# Redesigning a minibinder against a chemotaxis signal transduction protein, swap by swap

The target is a chemotaxis signal transduction protein from Lachnospiraceae, possibly a single domain of it. Proteins of this kind help bacteria relay chemical signals to their swimming machinery.

Target sequence: MENGNSKELLCFAGKGVTYAVEFSEVIEICTHIKAEKIPCLPEYFCGICHYKGNIISIVAMDKSGAVPAKDTLGGQDKGGHDNVVIVVDSGQYQFGISIQGEPWISTVDGNKIEDIRESLVPDKWKEKAVYRTESEVICQLDLAKSSEALASQ

The site combines a greasy strand surface (Ile48, Ile55, Ser57), a loop running from Glu36 through Pro42 to Phe45, and a rim formed by Gln92, Tyr93 and the C-terminal Ala151, Ser152 and Gln153. The binder is an 80-residue minibinder that meets it mainly with helices 1 and 3.

Starting binder sequence: MSEKEKKKEEIKKKIRKYLKAFMPAQGSDMEEFIKIMRENGFNYEVESEEDFEKIKKEFMQELLVKIRKLAKEYRELENQ

In the starting model, binder Leu19, Phe22, Met60 and Leu64 covered the strands, while binder Arg68 formed a salt bridge with target Glu36. All structures and binding outcomes here come from computation, not from the bench, and whether any of these designs really binds is unknown. Each mutant is compared with the running best at that point.

## p.Lys20Arg

Predicted binding was essentially unchanged for this helix 1 mutant, so the running best kept Lys20. Lysine had rested against target Gln153, and arginine did the same. Both side chains are long and positively charged, which probably explains the tie. A new hydrogen bond from binder Gln61 to target His50 brought no visible benefit.

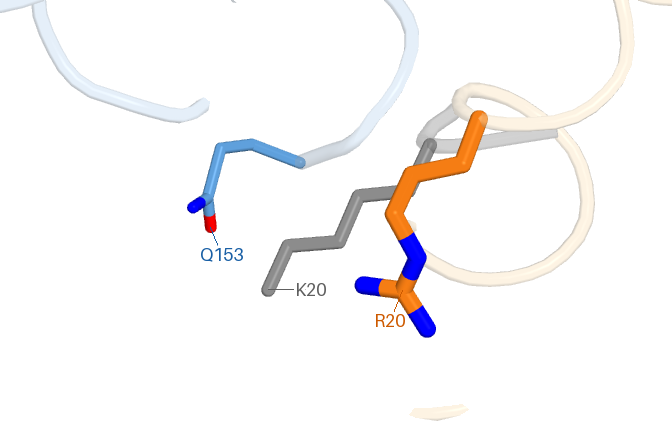
Close-up of p.Lys20Arg beside target Gln153, with the old side chain gray, the new one orange and the target residue blue. The close-ups each come from a single predicted structure, whose polar contacts are dashed; a bond that most other predictions lack is treated as absent in the text.

## p.Tyr74Trp

This helix 3 swap improved predicted binding, and Trp74 was carried forward. Tyrosine had covered target Pro39 and Cys40, and tryptophan covered the same pair. The likely gain is the larger aromatic surface laid against that loop, since the list of neighbours did not change.

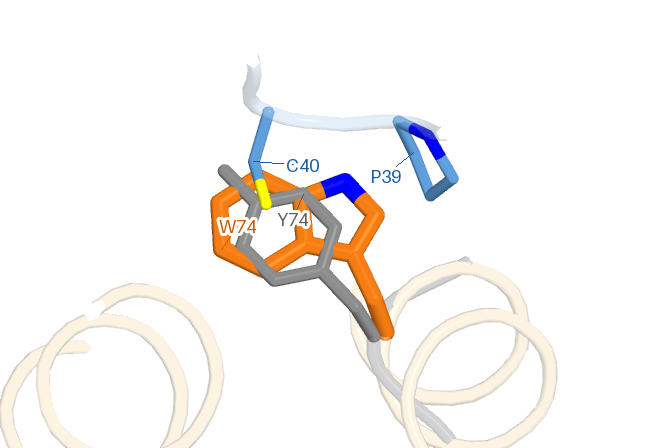
Close-up of p.Tyr74Trp near target Pro39 and Cys40, with the old binder laid onto the new pose.

## p.Ile67Arg with p.Ala71Gly

Predicted binding was greatly reduced in this double mutant, and neither helix 3 swap was kept. Before, Ile67 sat against target Ile38 and Ala71 against target Pro39. Afterwards the model gave no reliable placement to compare. Putting a charged side chain where a greasy one had met isoleucine is a plausible cause, but glycine, which loosens helices, may have contributed.

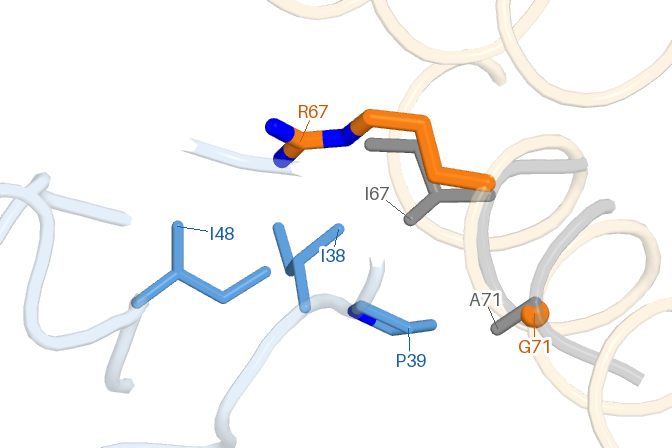
Close-up of p.Ile67Arg and p.Ala71Gly, with target Ile38, Pro39 and Ile48 drawn.

## p.Gln26His with p.Arg75Met

The pair left predicted binding about where it was, so the running best stood. At the end of helix 1, Gln26 had hydrogen-bonded to target Gln94; His26 bonded to target Asp89 instead. On helix 3, Arg75 had only grazed target Lys37 and Pro39, whereas Met75 settled against Pro39. The whole pose shifted, and binder Arg16 lost its hydrogen bond to the backbone of target Cys40. Gains and losses may simply have balanced.

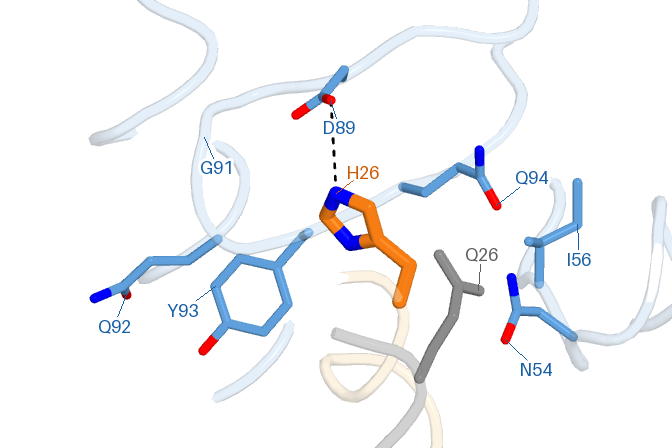
Close-up of p.Gln26His, with target Asn54, Ile56, Asp89, Gly91, Gln92, Tyr93 and Gln94 drawn.

## p.Pro24Leu with p.Leu64Val

Together these swaps improved predicted binding, and both joined the running best. In helix 1, Pro24 had made only slight contact with target Tyr93, while Leu24 nestled against target Ala151. In helix 3, Val64 kept the contacts of Leu64 with target Ile48 and Ile55. The new greasy contact at Ala151 is a reasonable explanation, though the pair was never split. Binder Lys57 also gained a hydrogen bond to the backbone of target Gly53.

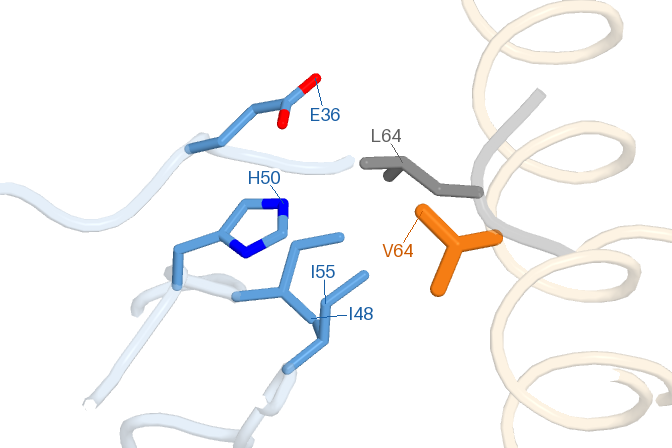
Close-up of p.Leu64Val, with target Glu36, Ile48, His50 and Ile55 drawn.

## p.Gln26His with p.Asn40His

Predicted binding was greatly reduced, and the running best stayed as it was. His26 still touched target Tyr93 but lost the hydrogen bond that Gln26 had made to the backbone of target Gln94. Residue 40, on helix 2, had no steady target contact before or after. The contacts do not account for so large a drop, and either swap could be responsible.

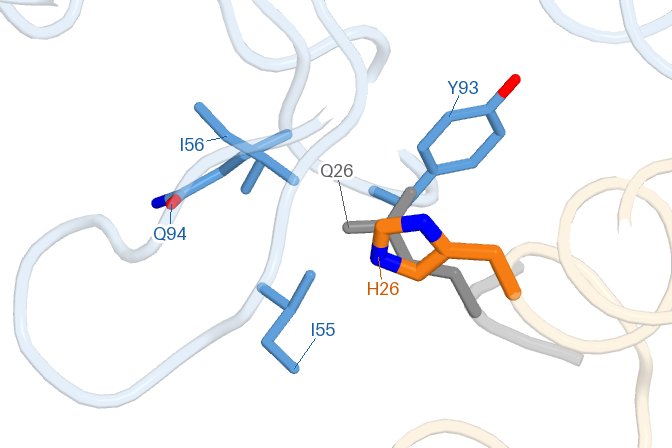
Close-up of p.Gln26His, with target Ile55, Ile56, Tyr93 and Gln94 drawn.

## p.Leu24Tyr with p.Gln26Phe

This helix 1 double mutant also had greatly reduced predicted binding and was dropped. Tyr24 kept the Ala151 contact of Leu24 and added target Tyr93; Phe26 touched Tyr93 and Gln94 but gave up the hydrogen bond to the Gln94 backbone. Elsewhere, binder Arg16 lost its bond to the Cys40 backbone. Two bulky rings may have fitted poorly at this rim, despite the extra contacts.

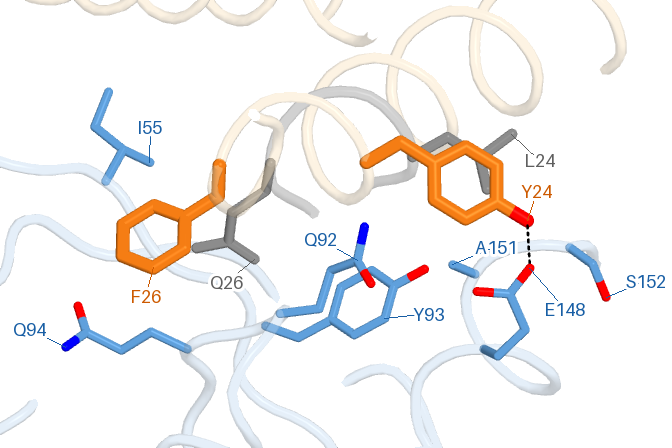
Close-up of p.Leu24Tyr and p.Gln26Phe, with target Ile55, Gln92, Tyr93, Gln94, Glu148, Ala151 and Ser152 drawn.

## p.Arg16Tyr with p.Trp74Ile

With these two swaps, predicted binding was greatly reduced, so Arg16 and Trp74 remained. On helix 1, Tyr16 preserved the hydrogen bond to the backbone of target Cys40 and also met Leu41 and Pro42. On helix 3, Ile74 kept Cys40 but lost Pro39. Isoleucine's smaller, non-aromatic side chain may cover this loop less well, although the pairing leaves the blame unsettled.

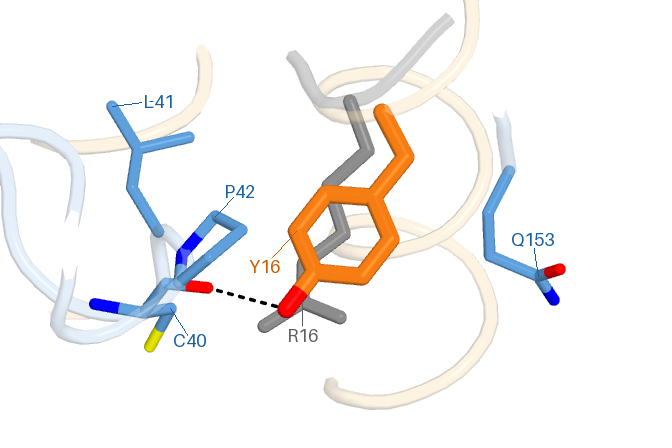
Close-up of p.Arg16Tyr, with target Cys40, Leu41, Pro42 and Gln153 drawn.

## p.Ile15Val

Predicted binding was reduced by this single helix 1 swap, which was not retained. Ile15 had lightly touched target Ile38, Pro39, Cys40 and Leu41; Val15 sat more firmly on Cys40 and Leu41. Meanwhile, binder Arg75 lost its hydrogen bond to the backbone of target Lys37. Valine's smaller side chain may fill the space less completely, but the local contacts alone do not show why the mutant fared worse.

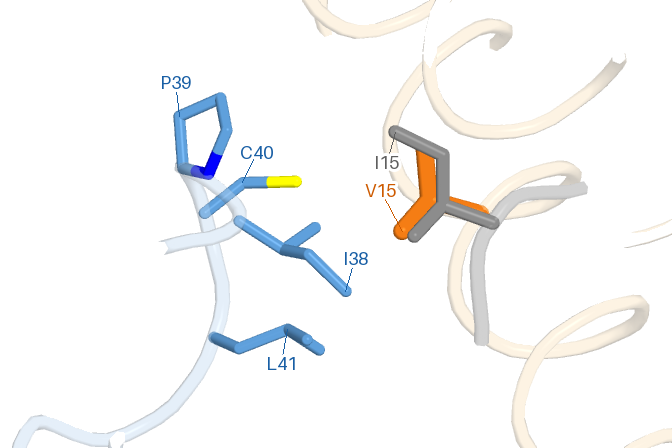
Close-up of p.Ile15Val, with target Ile38, Pro39, Cys40 and Leu41 drawn.

## p.Leu24Ile with p.Glu58Lys

Here too predicted binding was reduced, and the running best was kept. Leu24 had rested on target Ala151, whereas Ile24 made only marginal contact with Ala151 and Tyr93. Residue 58, on helix 3, had no steady target contact in either form. The weakened greasy contact at position 24 fits the drop, but the charge reversal at 58 cannot be excluded.

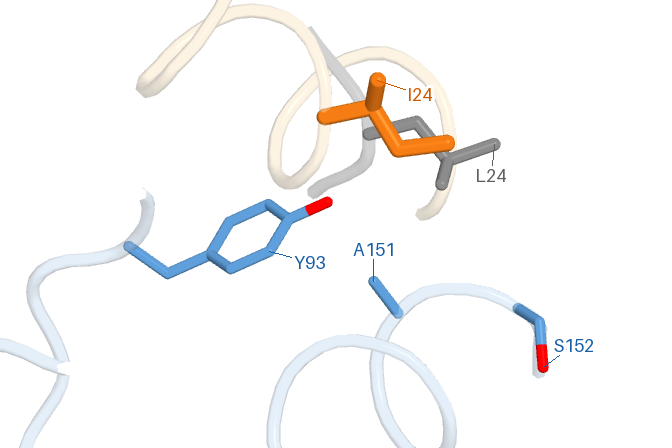
Close-up of p.Leu24Ile, with target Tyr93, Ala151 and Ser152 drawn.

## p.Lys12Asp

Predicted binding was greatly reduced by this lone helix 1 swap, so Lys12 stayed. The lysine had lain against target Cys40; with aspartate, the model no longer offered a trustworthy pose. Aspartate is shorter and carries the opposite charge, so lost reach, altered charge or both could be to blame.

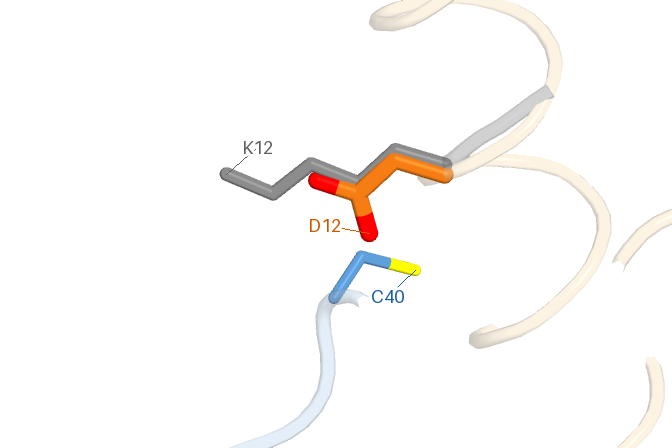
Close-up of p.Lys12Asp beside target Cys40.

## p.Ala71Pro

The result was greatly reduced predicted binding, and Ala71 was retained. Alanine had sat against target Pro39 from within helix 3, but the proline mutant had no dependable pose. Proline tends to disrupt helices, so damage to the binder's own shape is the probable reason.

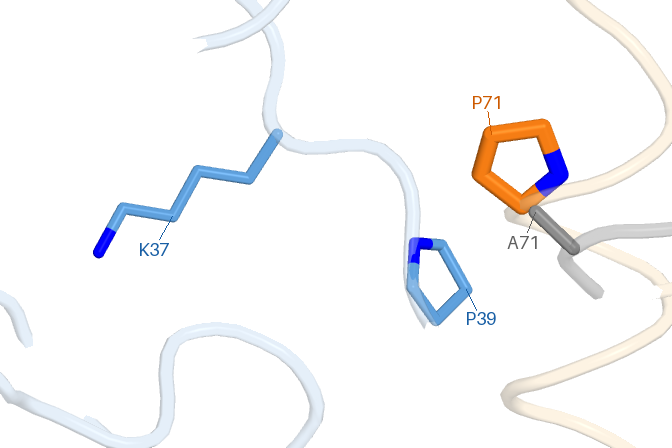
Close-up of p.Ala71Pro, with target Lys37 and Pro39 drawn.

## p.Phe22Tyr with p.Leu24Asn

Predicted binding was greatly reduced in this helix 1 double mutant, which was set aside. Tyr22 kept Phe22's contact with target Ile55 and gained a hydrogen bond to its backbone. Asn24 hydrogen-bonded to target Tyr93 but gave up Ala151. Trading greasy leucine for polar asparagine may have cost more than the new bonds returned, though the swaps were not separated.

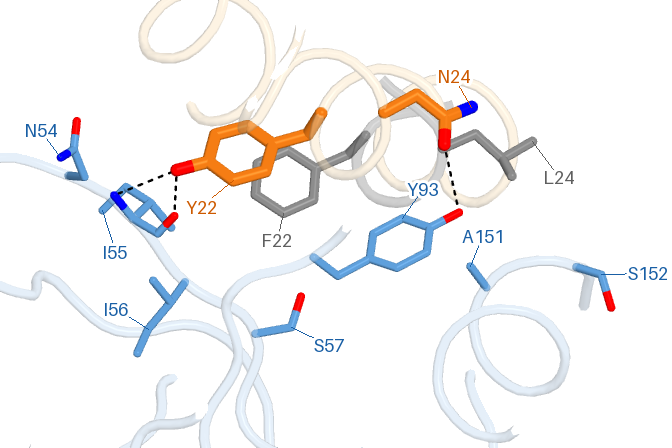
Close-up of p.Phe22Tyr and p.Leu24Asn, with target Asn54, Ile55, Ile56, Ser57, Tyr93, Ala151 and Ser152 drawn.

## p.Ile15Val with p.Arg68His

Predicted binding was reduced, and the running best did not change. Val15 again met target Cys40 and Leu41. On helix 3, His68 lost the salt bridge of Arg68 with target Glu36 and merely brushed Ile38, while binder Arg75 picked up a salt bridge with Glu36. Since p.Ile15Val alone had already lowered the prediction, the share due to His68 is unclear.

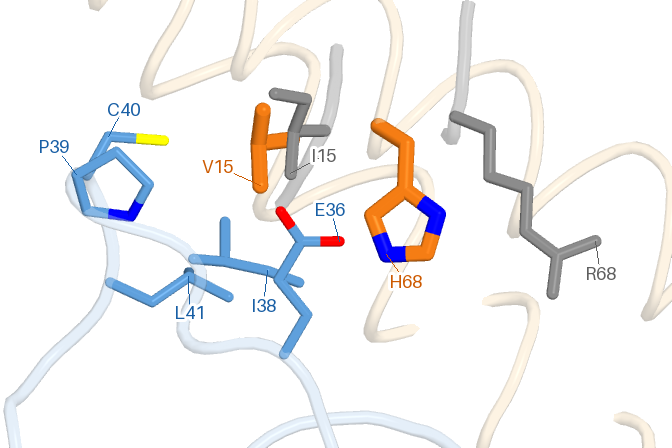
Close-up of p.Ile15Val and p.Arg68His, with target Glu36, Ile38, Pro39, Cys40 and Leu41 drawn.

## p.Arg16Val with p.Ile67Tyr

This pair greatly reduced predicted binding and went no further. Arg16 had hydrogen-bonded to the backbone of target Cys40, and Ile67 had rested on target Ile38; neither replacement could be placed with confidence. Valine's side chain cannot form hydrogen bonds, which may matter, but the bulkier Tyr67 is an equally open explanation.

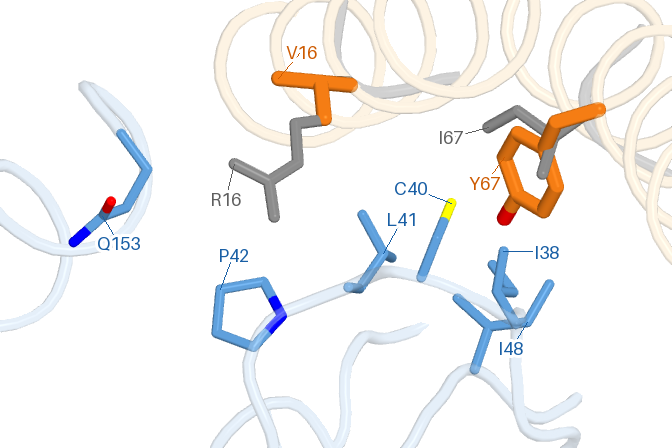
Close-up of p.Arg16Val and p.Ile67Tyr, with target Ile38, Cys40, Leu41, Pro42, Ile48 and Gln153 drawn.

## p.Leu19Met

Predicted binding was greatly improved by this single helix 1 swap, and Met19 entered the running best. Leu19 had covered target Leu41 and Phe45; Met19 held both and added Ile48. Neighbouring binder Ile15 also settled against Cys40 and Leu41. Methionine's longer, flexible side chain probably suits this greasy patch.

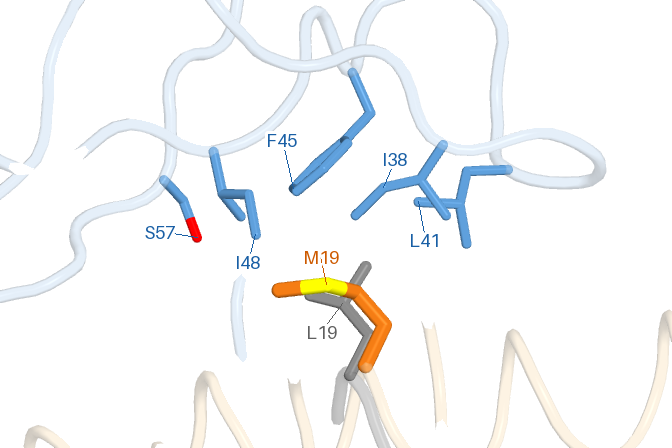
Close-up of p.Leu19Met, with target Ile38, Leu41, Phe45, Ile48 and Ser57 drawn.

## p.Met23Gln with p.Gln26Met

Predicted binding was reduced, so both helix 1 swaps were rejected. Gln23 kept Met23's contact with target Ala151 but lost Phe45. Met26 stayed on Tyr93 without the hydrogen bond to the Gln94 backbone. Binder Lys20 lost Ser152 and Gln153, and the backbone hydrogen bond from binder Gly27 to target Gln92 vanished. These wider losses suggest a looser hold at this end of the helix.

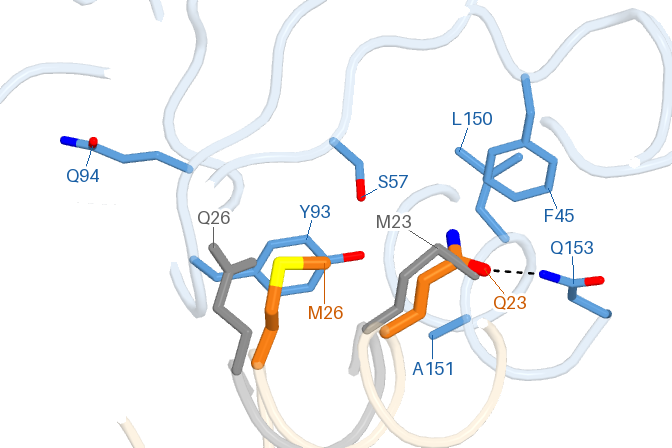
Close-up of p.Met23Gln and p.Gln26Met, with target Phe45, Ser57, Tyr93, Gln94, Leu150, Ala151 and Gln153 drawn.

## p.Lys57His

Predicted binding was essentially unchanged, and the running best kept Lys57. On helix 3, lysine and histidine alike hydrogen-bonded to the backbone of target Gly53. That shared ability is the likely reason for the tie.

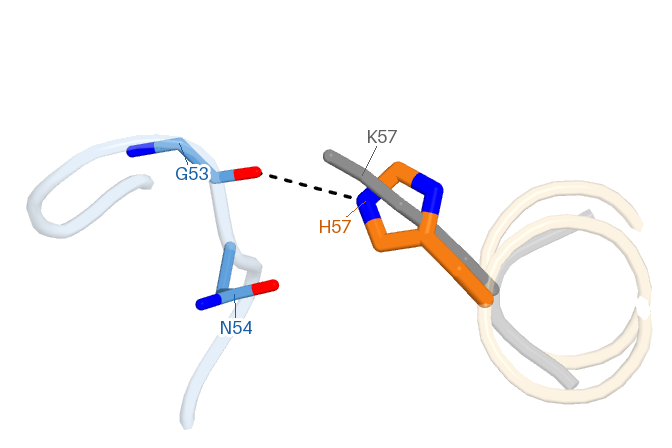
Close-up of p.Lys57His, with target Gly53 and Asn54 drawn.

## p.Met23Asn with p.Gln26Ser

Predicted binding was improved, and both helix 1 swaps were adopted. Asn23 gave up Met23's contact with target Phe45 but kept Ala151 and gained a hydrogen bond to target Ser57. Ser26 only skimmed Gln92 and Tyr93, without Gln26's bond to the Gln94 backbone. The polar match between Asn23 and Ser57 may explain the gain, though the swaps were not tested apart.

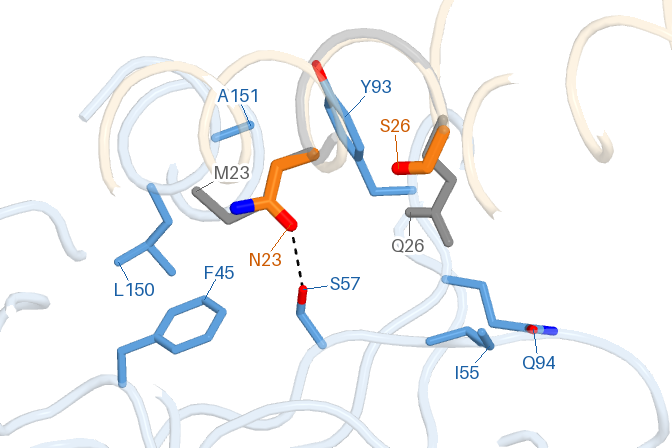
Close-up of p.Met23Asn and p.Gln26Ser, with target Phe45, Ile55, Ser57, Tyr93, Gln94, Leu150 and Ala151 drawn.

## The final design

The last running best is the overall best, with predicted binding greatly improved over the start. It carries p.Leu19Met, p.Met23Asn, p.Pro24Leu, p.Gln26Ser, p.Leu64Val and p.Tyr74Trp.

Final binder sequence: MSEKEKKKEEIKKKIRKYMKAFNLASGSDMEEFIKIMRENGFNYEVESEEDFEKIKKEFMQELVVKIRKLAKEWRELENQ

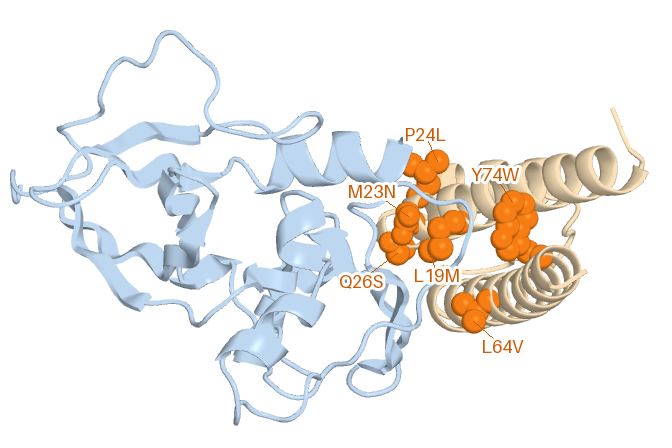
The whole final complex, target pale blue and binder pale orange, with the side chains that differ from the start as orange spheres.

## What this target wants from a binder

The predictions favor a greasy helix 1 face against target Leu41, Phe45, Ile48 and Ile55. Methionine at 19 has the clearest support, having been tested alone; isoleucine at 15 was preferred to valine, and Phe22 covers Ile55. Leucine at 24 looks best beside Ala151, though every test there was paired. At 23, asparagine reaching Ser57 looks promising, with the same caution. Position 26 gave no simple rule.

Around the Glu36 to Cys40 loop, the predictions favor a broad aromatic side chain at 74, small Ala71, greasy Ile67 and positively charged Arg68 facing Glu36. Lys12 and Arg16 serve Cys40, the latter through a hydrogen bond to its backbone. A positive side chain at 20 and a hydrogen-bonding one at 57 appear sufficient, since close substitutes tied.

What to avoid is clearest from the single swaps: aspartate at 12 and proline at 71. Arginine or tyrosine at 67, and bulky rings at 24 and 26, also look risky, but those swaps were only tried in pairs.